# Fitting a nanobody to the helical face of ALG13

The surface this nanobody covers on the Bacillaceae UDP-N-acetylglucosamine transferase subunit ALG13 is mostly helical, mixing leucines and aromatic rings with small polar and acidic side chains. All structures and outcomes here are computed, so they are plausible predictions that no measurement has checked.

Target sequence: MIIQKEIEIMVQHIIRELIVEFGKCETEAKELIKKSGAVKSLMEDPIGFHESPYHWALSILTDADDLETLEKYLSQQ

Starting binder: EVQLVESGGGLVQPGGSLTLSCAASGSTISNDGMAWYRQAPGKKRELVAGIGKTGSTLYMDSVKGRFTISRDNAKNSVYLQMNSLRAEDTAVYYCAALVRLGRFDIQLYWGQGTLVTVSS

Backbone model:
């Protein structure tokens, strides 16, 4: 399905962002995305496809209350 | 607009205690991550303590056991209890908040800072 493929592509971009910018390993990144409900959110409201992978990653980390990751990243900005 | 106002700084002797307060206005912070940072002269701003929306806490190693971060959602405020103060704790202390304004709109706000001087 076209929308399922688009979701898969967006998820891969979010994984890369979590790894590259936020210092996660692949397993951690996949678990964060799973717990966030991002796949369900993209299926229910396609406006999320217009949002950058960076803002998705930040939202996912905030929802997870991943204080250590967020404070480490933001203190370096 | 969200505003954070710190208070409680001052001059204190080594071994003394202070309580810093951070009052938020313009938004309720009960569901947001909050933190205290400090900046000593000539140094980079550093995280001191953080408190998450679930109540989880994080402390830098040098303040563990001496400082306690807490939140009072009824007063829309966050606190830093500082005990057993040392000269190296001298810094301007800043309150910071990660405020969720929308699904993807998460903004970092800073207070203006309050000075803590630990000196004989």
């Amino acid at each position: 399905m076209i929308i399922q493929k688009e979701i898969e592509i967006m998820v891969q971009h979010i994984i890369r962002e979590l790894i590259v910018e936020f210092g996660k390993c692949e397993t951690e990144a996949k678990e964060l995305i799973k717990k966030s409900g991002a796949v369900k959110s993209l299926m229910e409201d396609p406006i999320g496809f217009h949002e950058s992978p960076y803002h998705w990653a930040l939202s996912i980390l905030t929802d997870a209350d991943d204080l250590e990751t967020l404070e480490k990243y933001l203190s370096q900005q | 607009e969200v505003q954070l106002v710190e208070s409680g700084g001052g001059l204190v002797q080594p071994g003394g205690s202070l309580t810093l307060s951070c009052a938020a206005s313009g938004s309720t912070i009960s569901n947001d991550g909050m933190a205290w940072y400090r900046q000593a002269p000539g140094k980079k701003r550093e995280l001191v303590a953080g408190i998450g929306k679930t109540g989880s806490t994080l402390y830098m190693d040098s303040v563990k056991g001496r400082f306690t971060i807490s939140r009072d959602n009824a007063k829309n405020s966050v606190y830093l209890q500082m005990n057993s103060l040392r000269a190296e704790d001298t810094a301007v202390y800043y309150c910071a908040a990660l405020v969720r304004l929308g699904r993807f709109d998460i903004q970092l706000y800073w207070g203006q800072g309050t000075l803590v001087t630990v000196s004989s």

Residues are numbered sequentially along each chain, without an antibody scheme. Every mutation is in the binder.

## 1. G50P

Problem: Gly50 in CDR2 only grazes target Leu67. What does proline do here?

Solution: G50P is computed to be favorable and is carried forward. Pro50 rests against target Leu67 and Leu74, while binder Tyr37 trades its hydrogen bond to target Glu71 for one to the Leu74 backbone. The compact, nonpolar ring probably fills space beside the leucines.

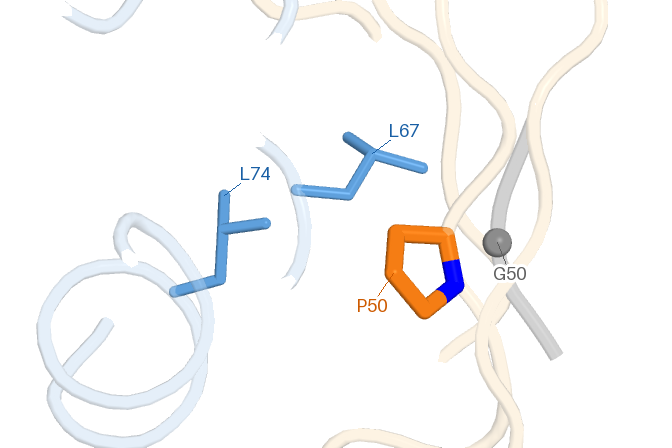
G50P with target Leu67 and Leu74, showing the old side chain in gray, the new one in orange and target residues in blue. Each close-up shows one of several predicted models, with close polar atoms joined by dashes; the description keeps to bonds found in a majority of the models.

## 2. T57N

Problem: Thr57 in CDR2 makes marginal contact with target Leu67. How does asparagine compare?

Solution: The mutation is computed to be unfavorable, so Thr57 stays. Asn57 is just as peripheral, but binder Pro50 loses target Leu74, and binder Thr54 loses its backbone hydrogen bond to target Asp65. The branched threonine may help hold CDR2 in shape.

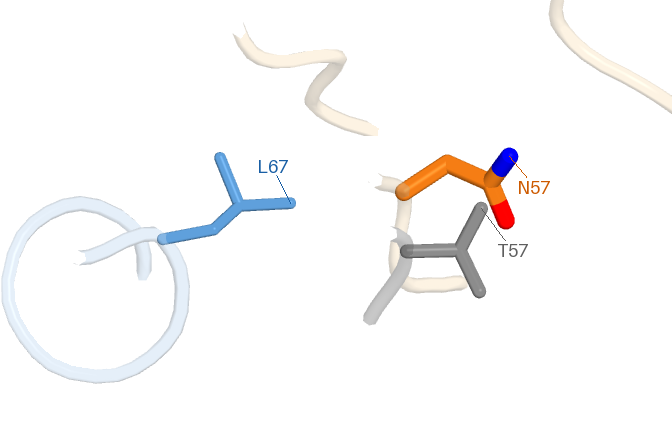
T57N beside target Leu67.

## 3. I51F

Problem: Ile51 in CDR2 also brushes target Leu67. What happens with phenylalanine?

Solution: Against the best design so far, I51F is computed to be unfavorable and is dropped. Phe51 finds no lasting target contact, and binder Pro50 shifts from target Leu74 to Glu71. The larger ring may disturb the binder's own packing.

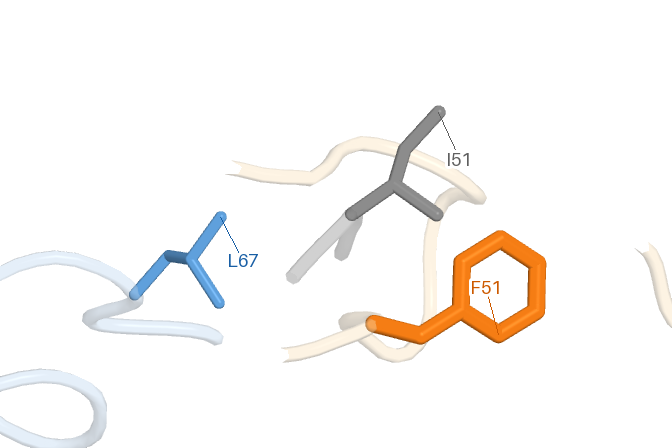
I51F near target Leu67.

## 4. G33I

Problem: Gly33 in CDR1 has no consistent contact with the target. What follows from placing isoleucine there?

Solution: This change is computed to be favorable, and G33I joins G50P in the best design so far. Ile33 sits against target Thr62 and Leu67, and binder Lys53 regains a hydrogen bond to the Thr62 backbone. The added hydrocarbon likely extends the nonpolar cover over Leu67.

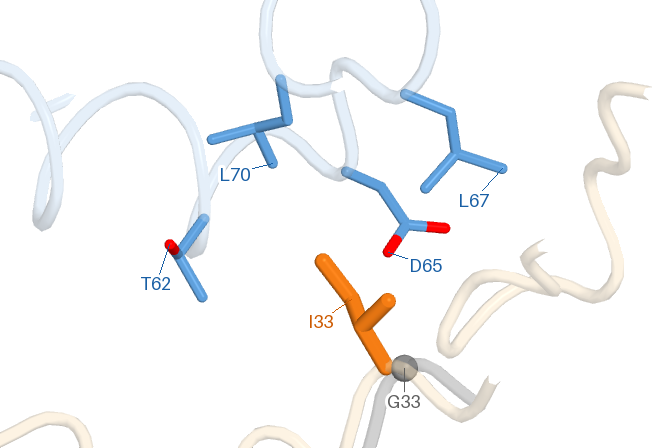
G33I among target Thr62, Asp65, Leu67 and Leu70.

## 5. D32N

Problem: Asp32 in CDR1 has no regular partner on the target. Does removing its charge with asparagine matter?

Solution: The effect is computed to be neutral, and Asp32 remains. Asn32 has no steady partner either, which probably explains the indifference.

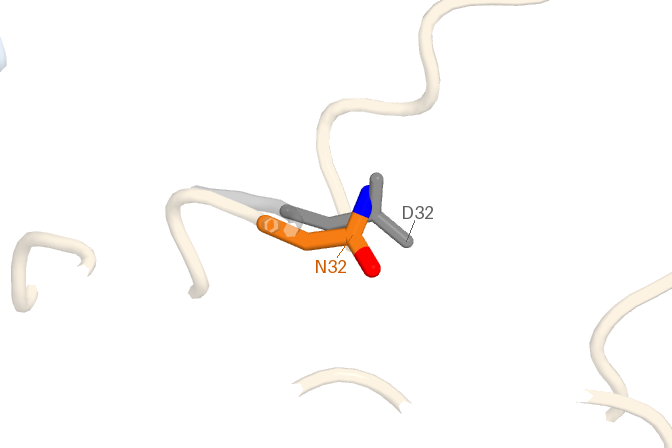
D32N, with no target residue close enough to draw.

## 6. T54Y

Problem: Thr54 in CDR2 hydrogen-bonds to target Asp65 through both backbone and side chain. How does tyrosine fare?

Solution: T54Y is computed to make little difference and is not kept. Tyr54 preserves the backbone bond and lies against Asp65, perhaps offsetting the lost side-chain bond.

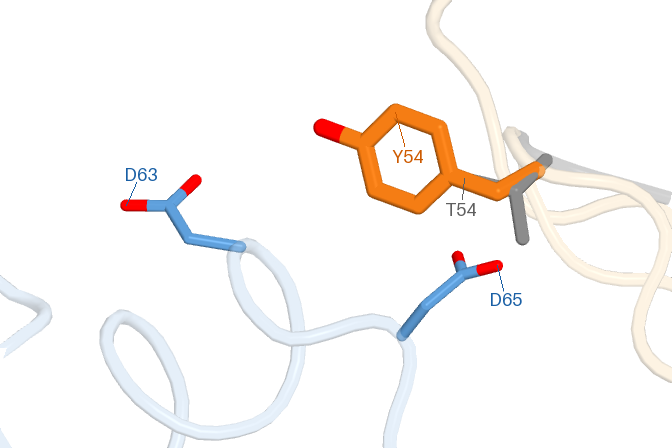
T54Y with target Asp63 and Asp65.

## 7. R100Q

Problem: Arg100 in CDR3 forms a salt bridge with target Asp63 and hydrogen-bonds to the backbone and side chain of target Ser59. What if it becomes glutamine?

Solution: The mutant is computed to be about equal to the best design so far, which keeps Arg100. Gln100 retains only the bond to the Ser59 side chain. The salt bridge may add little overall, as is common where water competes for charges.

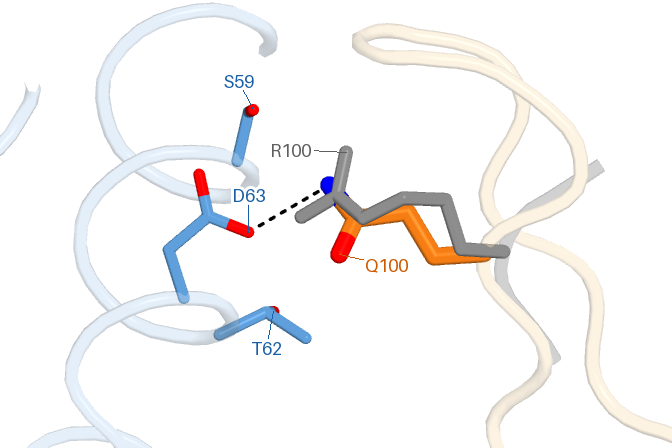
R100Q alongside target Ser59, Thr62 and Asp63.

## 8. P50R

Problem: Pro50 in CDR2 lies against target Leu67 and Leu74. What does arginine do in its place?

Solution: P50R is computed to be strongly unfavorable, so proline stays. The binder shifts on the target, and Arg50 gives up both leucines for a hydrogen bond to the target Asp65 backbone. A long, charged side chain seems poorly suited to this nonpolar spot.

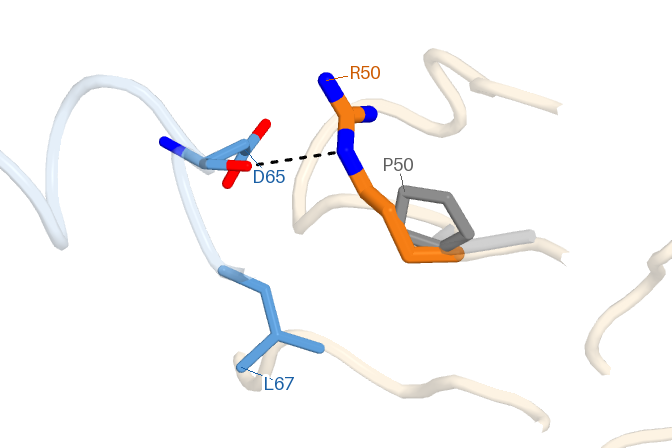
P50R with target Asp65 and Leu67, the old binder laid onto the new pose.

## 9. F104K

Problem: Phe104 in CDR3 contacts target Gly48, Glu51 and Trp56. How does lysine compare?

Solution: The swap is computed to be neutral and is set aside. Lys104 still leans on Glu51 and Trp56, suggesting that its hydrocarbon stem can stand in for the aromatic ring.

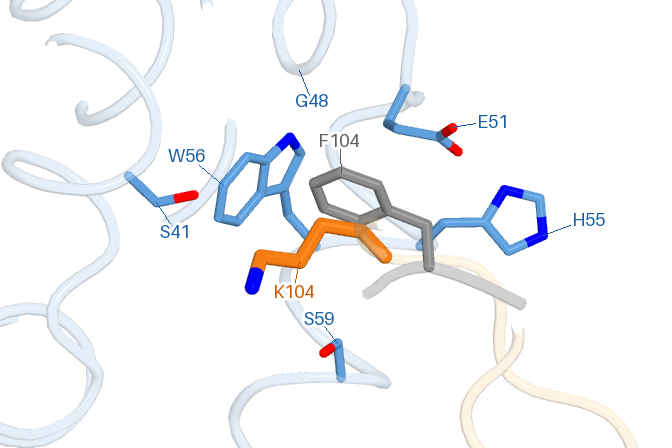
F104K amid target residues including Gly48, Glu51, His55 and Trp56.

## 10. I106L

Problem: Ile106 in CDR3 nestles against target Ser59 and Thr62. Does leucine's different branching matter?

Solution: No appreciable change is computed, and Ile106 is retained. Leu106 keeps Thr62 and exchanges Ser59 for target Leu58, apparently an even trade between side chains of equal size.

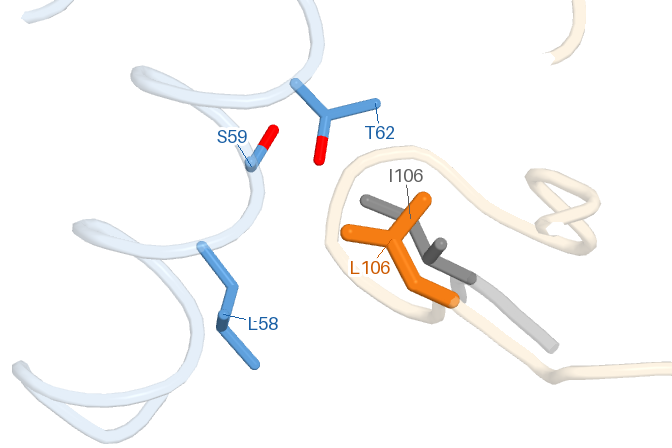
I106L with target Leu58, Ser59 and Thr62.

## 11. R103L

Problem: Arg103 in CDR3 hydrogen-bonds through its backbone to target Ser59. What is the effect of leucine?

Solution: R103L is computed to be neutral and is not adopted. Leu103 loses that bond and only skims target Ile47 and Gly48, so neither the bond nor the charge appears essential.

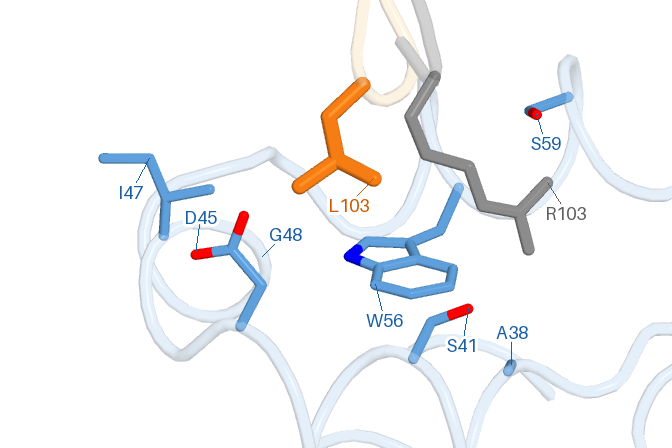
R103L with nearby target residues including Ile47, Gly48, Trp56 and Ser59.

## 12. G52R

Problem: Gly52 in CDR2 lightly touches target Asp65 and Leu67. What happens with arginine?

Solution: This mutation is computed to be unfavorable by a wide margin and is discarded. Arg52 forms a salt bridge with Asp65, but the binder moves, and its Ile33 leaves target Thr62 and Leu67. Making room for arginine probably costs more than the charge pair returns.

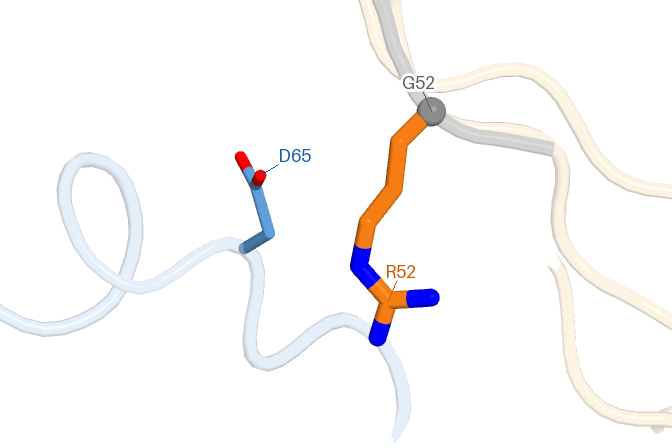
G52R with target Asp65, the old binder superimposed on the new pose.

## 13. R103K

Problem: Arg103 meets target Ser59 through a backbone hydrogen bond. How does lysine, also positive, perform?

Solution: Lysine is computed to be comparable, leaving Arg103 in place. Lys103 keeps the backbone bond, hydrogen-bonds to target Ser41 and rests on target Trp56. These extra contacts bring no evident gain, consistent with a tolerant position.

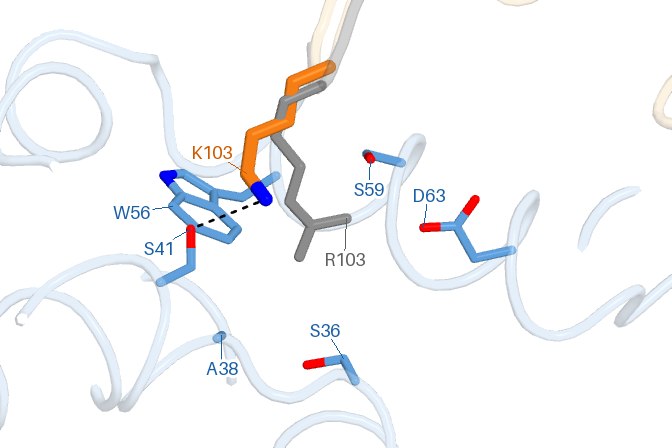
R103K among target residues including Ser41, Trp56 and Ser59.

## 14. G52L

Problem: Gly52 sits just within reach of target Asp65 and Leu67. What does a nonpolar leucine do?

Solution: G52L is computed to be unfavorable, and glycine stays. Leu52 presses against both residues, but binder Ile33 loses target Leu67, and binder Pro50 loses target Leu67 and Leu74. As with arginine, bulk here seems to displace neighboring contacts.

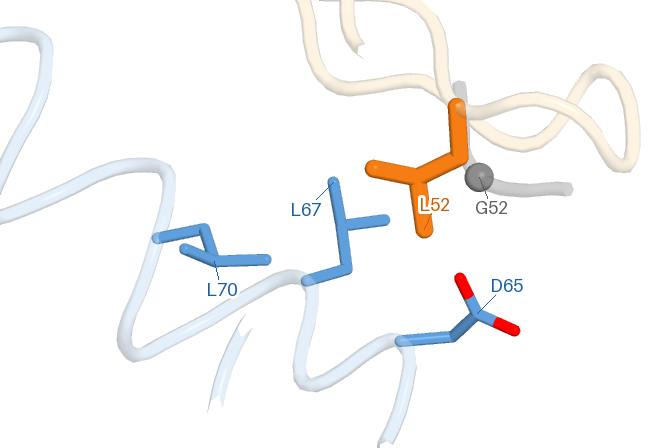
G52L beside target Asp65, Leu67 and Leu70.

## 15. T54R

Problem: Thr54 holds target Asp65 with backbone and side-chain hydrogen bonds. What does arginine change?

Solution: The outcome is computed to be neutral, so Thr54 remains. Arg54 keeps the backbone bond, lies along Asp65 and bonds to the target Ala64 backbone, while binder Ser56 loses its bond to Asp65. The backbone bond shared by threonine, tyrosine and arginine may matter more than the side chain.

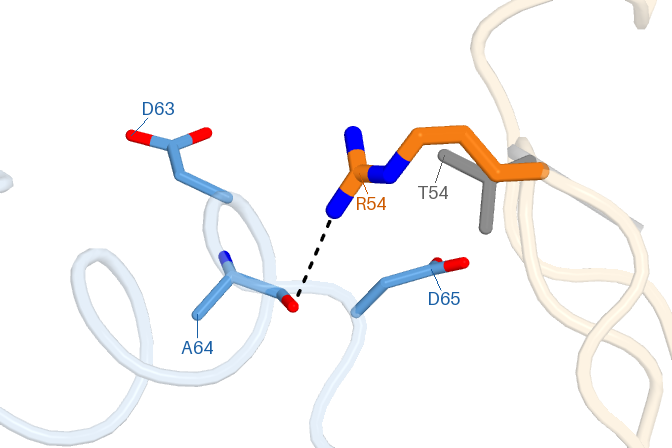
T54R with target Asp63, Ala64 and Asp65.

## 16. F104P

Problem: Phe104 rests against target Gly48, Glu51 and Trp56. How does proline fare in this part of CDR3?

Solution: F104P is computed to be favorable and enters the best design so far. Pro104 contacts target Glu51, His55 and Trp56, while binder Arg103 settles against Trp56 and releases target Ser59. Since lysine also reaches Glu51 and Trp56 without benefit, proline may help by stiffening the loop or fitting more closely near His55.

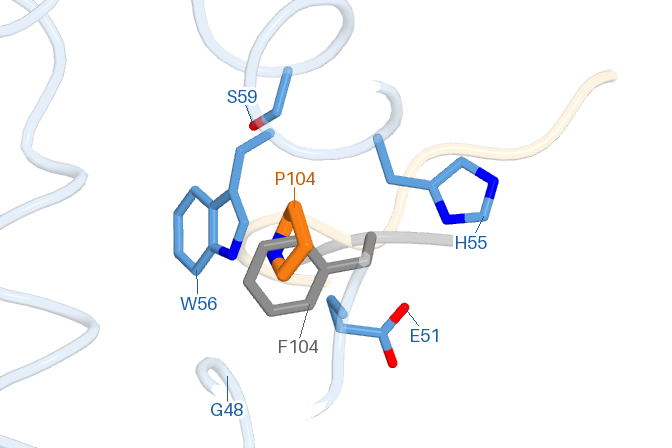
F104P with target Gly48, Glu51, His55, Trp56 and Ser59.

## 17. L98Q

Problem: Leu98 in CDR3 now makes only glancing contact with target Thr62, Tyr73 and Leu74. What if it becomes glutamine?

Solution: L98Q is computed to be neutral and is left out. Gln98 lies against Leu74, and binder Ile106 exchanges target Leu58 for Ser59 and Thr62. These rearrangements may simply balance.

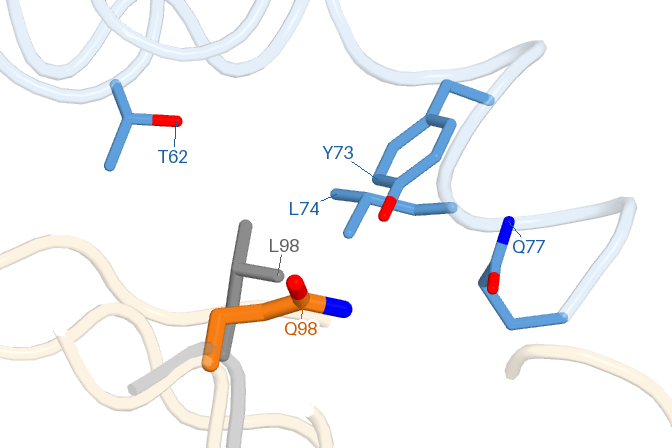
L98Q near target Thr62, Tyr73, Leu74 and Gln77.

## The resulting design

The best design overall combines G33I, G50P and F104P and is computed to be far more favorable than the start.

Final binder: EVQLVESGGGLVQPGGSLTLSCAASGSTISNDIMAWYRQAPGKKRELVAPIGKTGSTLYMDSVKGRFTISRDNAKNSVYLQMNSLRAEDTAVYYCAALVRLGRPDIQLYWGQGTLVTVSS

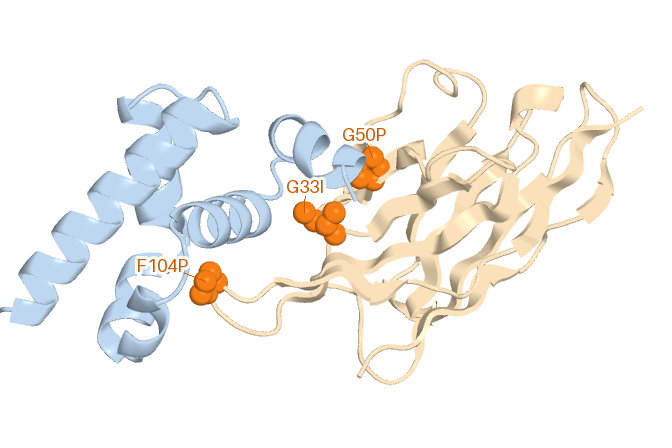
The whole final complex, with the target in pale blue, the binder in pale orange and the side chains of G33I, G50P and F104P as orange spheres.

## What this target wants from a binder

The predictions favor compact, nonpolar cover over target Leu67 and Leu74, supplied by binder Ile33 and Pro50 with support from binder Tyr37, Leu47 and Leu58. Beside this patch, binder Lys53, Thr54 and Ser56 surround target Asp65 with hydrogen bonds. Against target Glu51, His55 and Trp56, proline at binder position 104 is preferred to phenylalanine or lysine.

Binder positions 32, 54, 98, 100, 103 and 106 tolerate the replacements tried, and added positive charge brings no predicted benefit despite the site's acidic residues. The predictions favor keeping binder Ile51, Gly52 and Thr57, even though they make little direct contact. Above all, they argue against arginine at position 50 and bulky side chains at position 52, both of which disrupt the modelled packing on the target's leucines.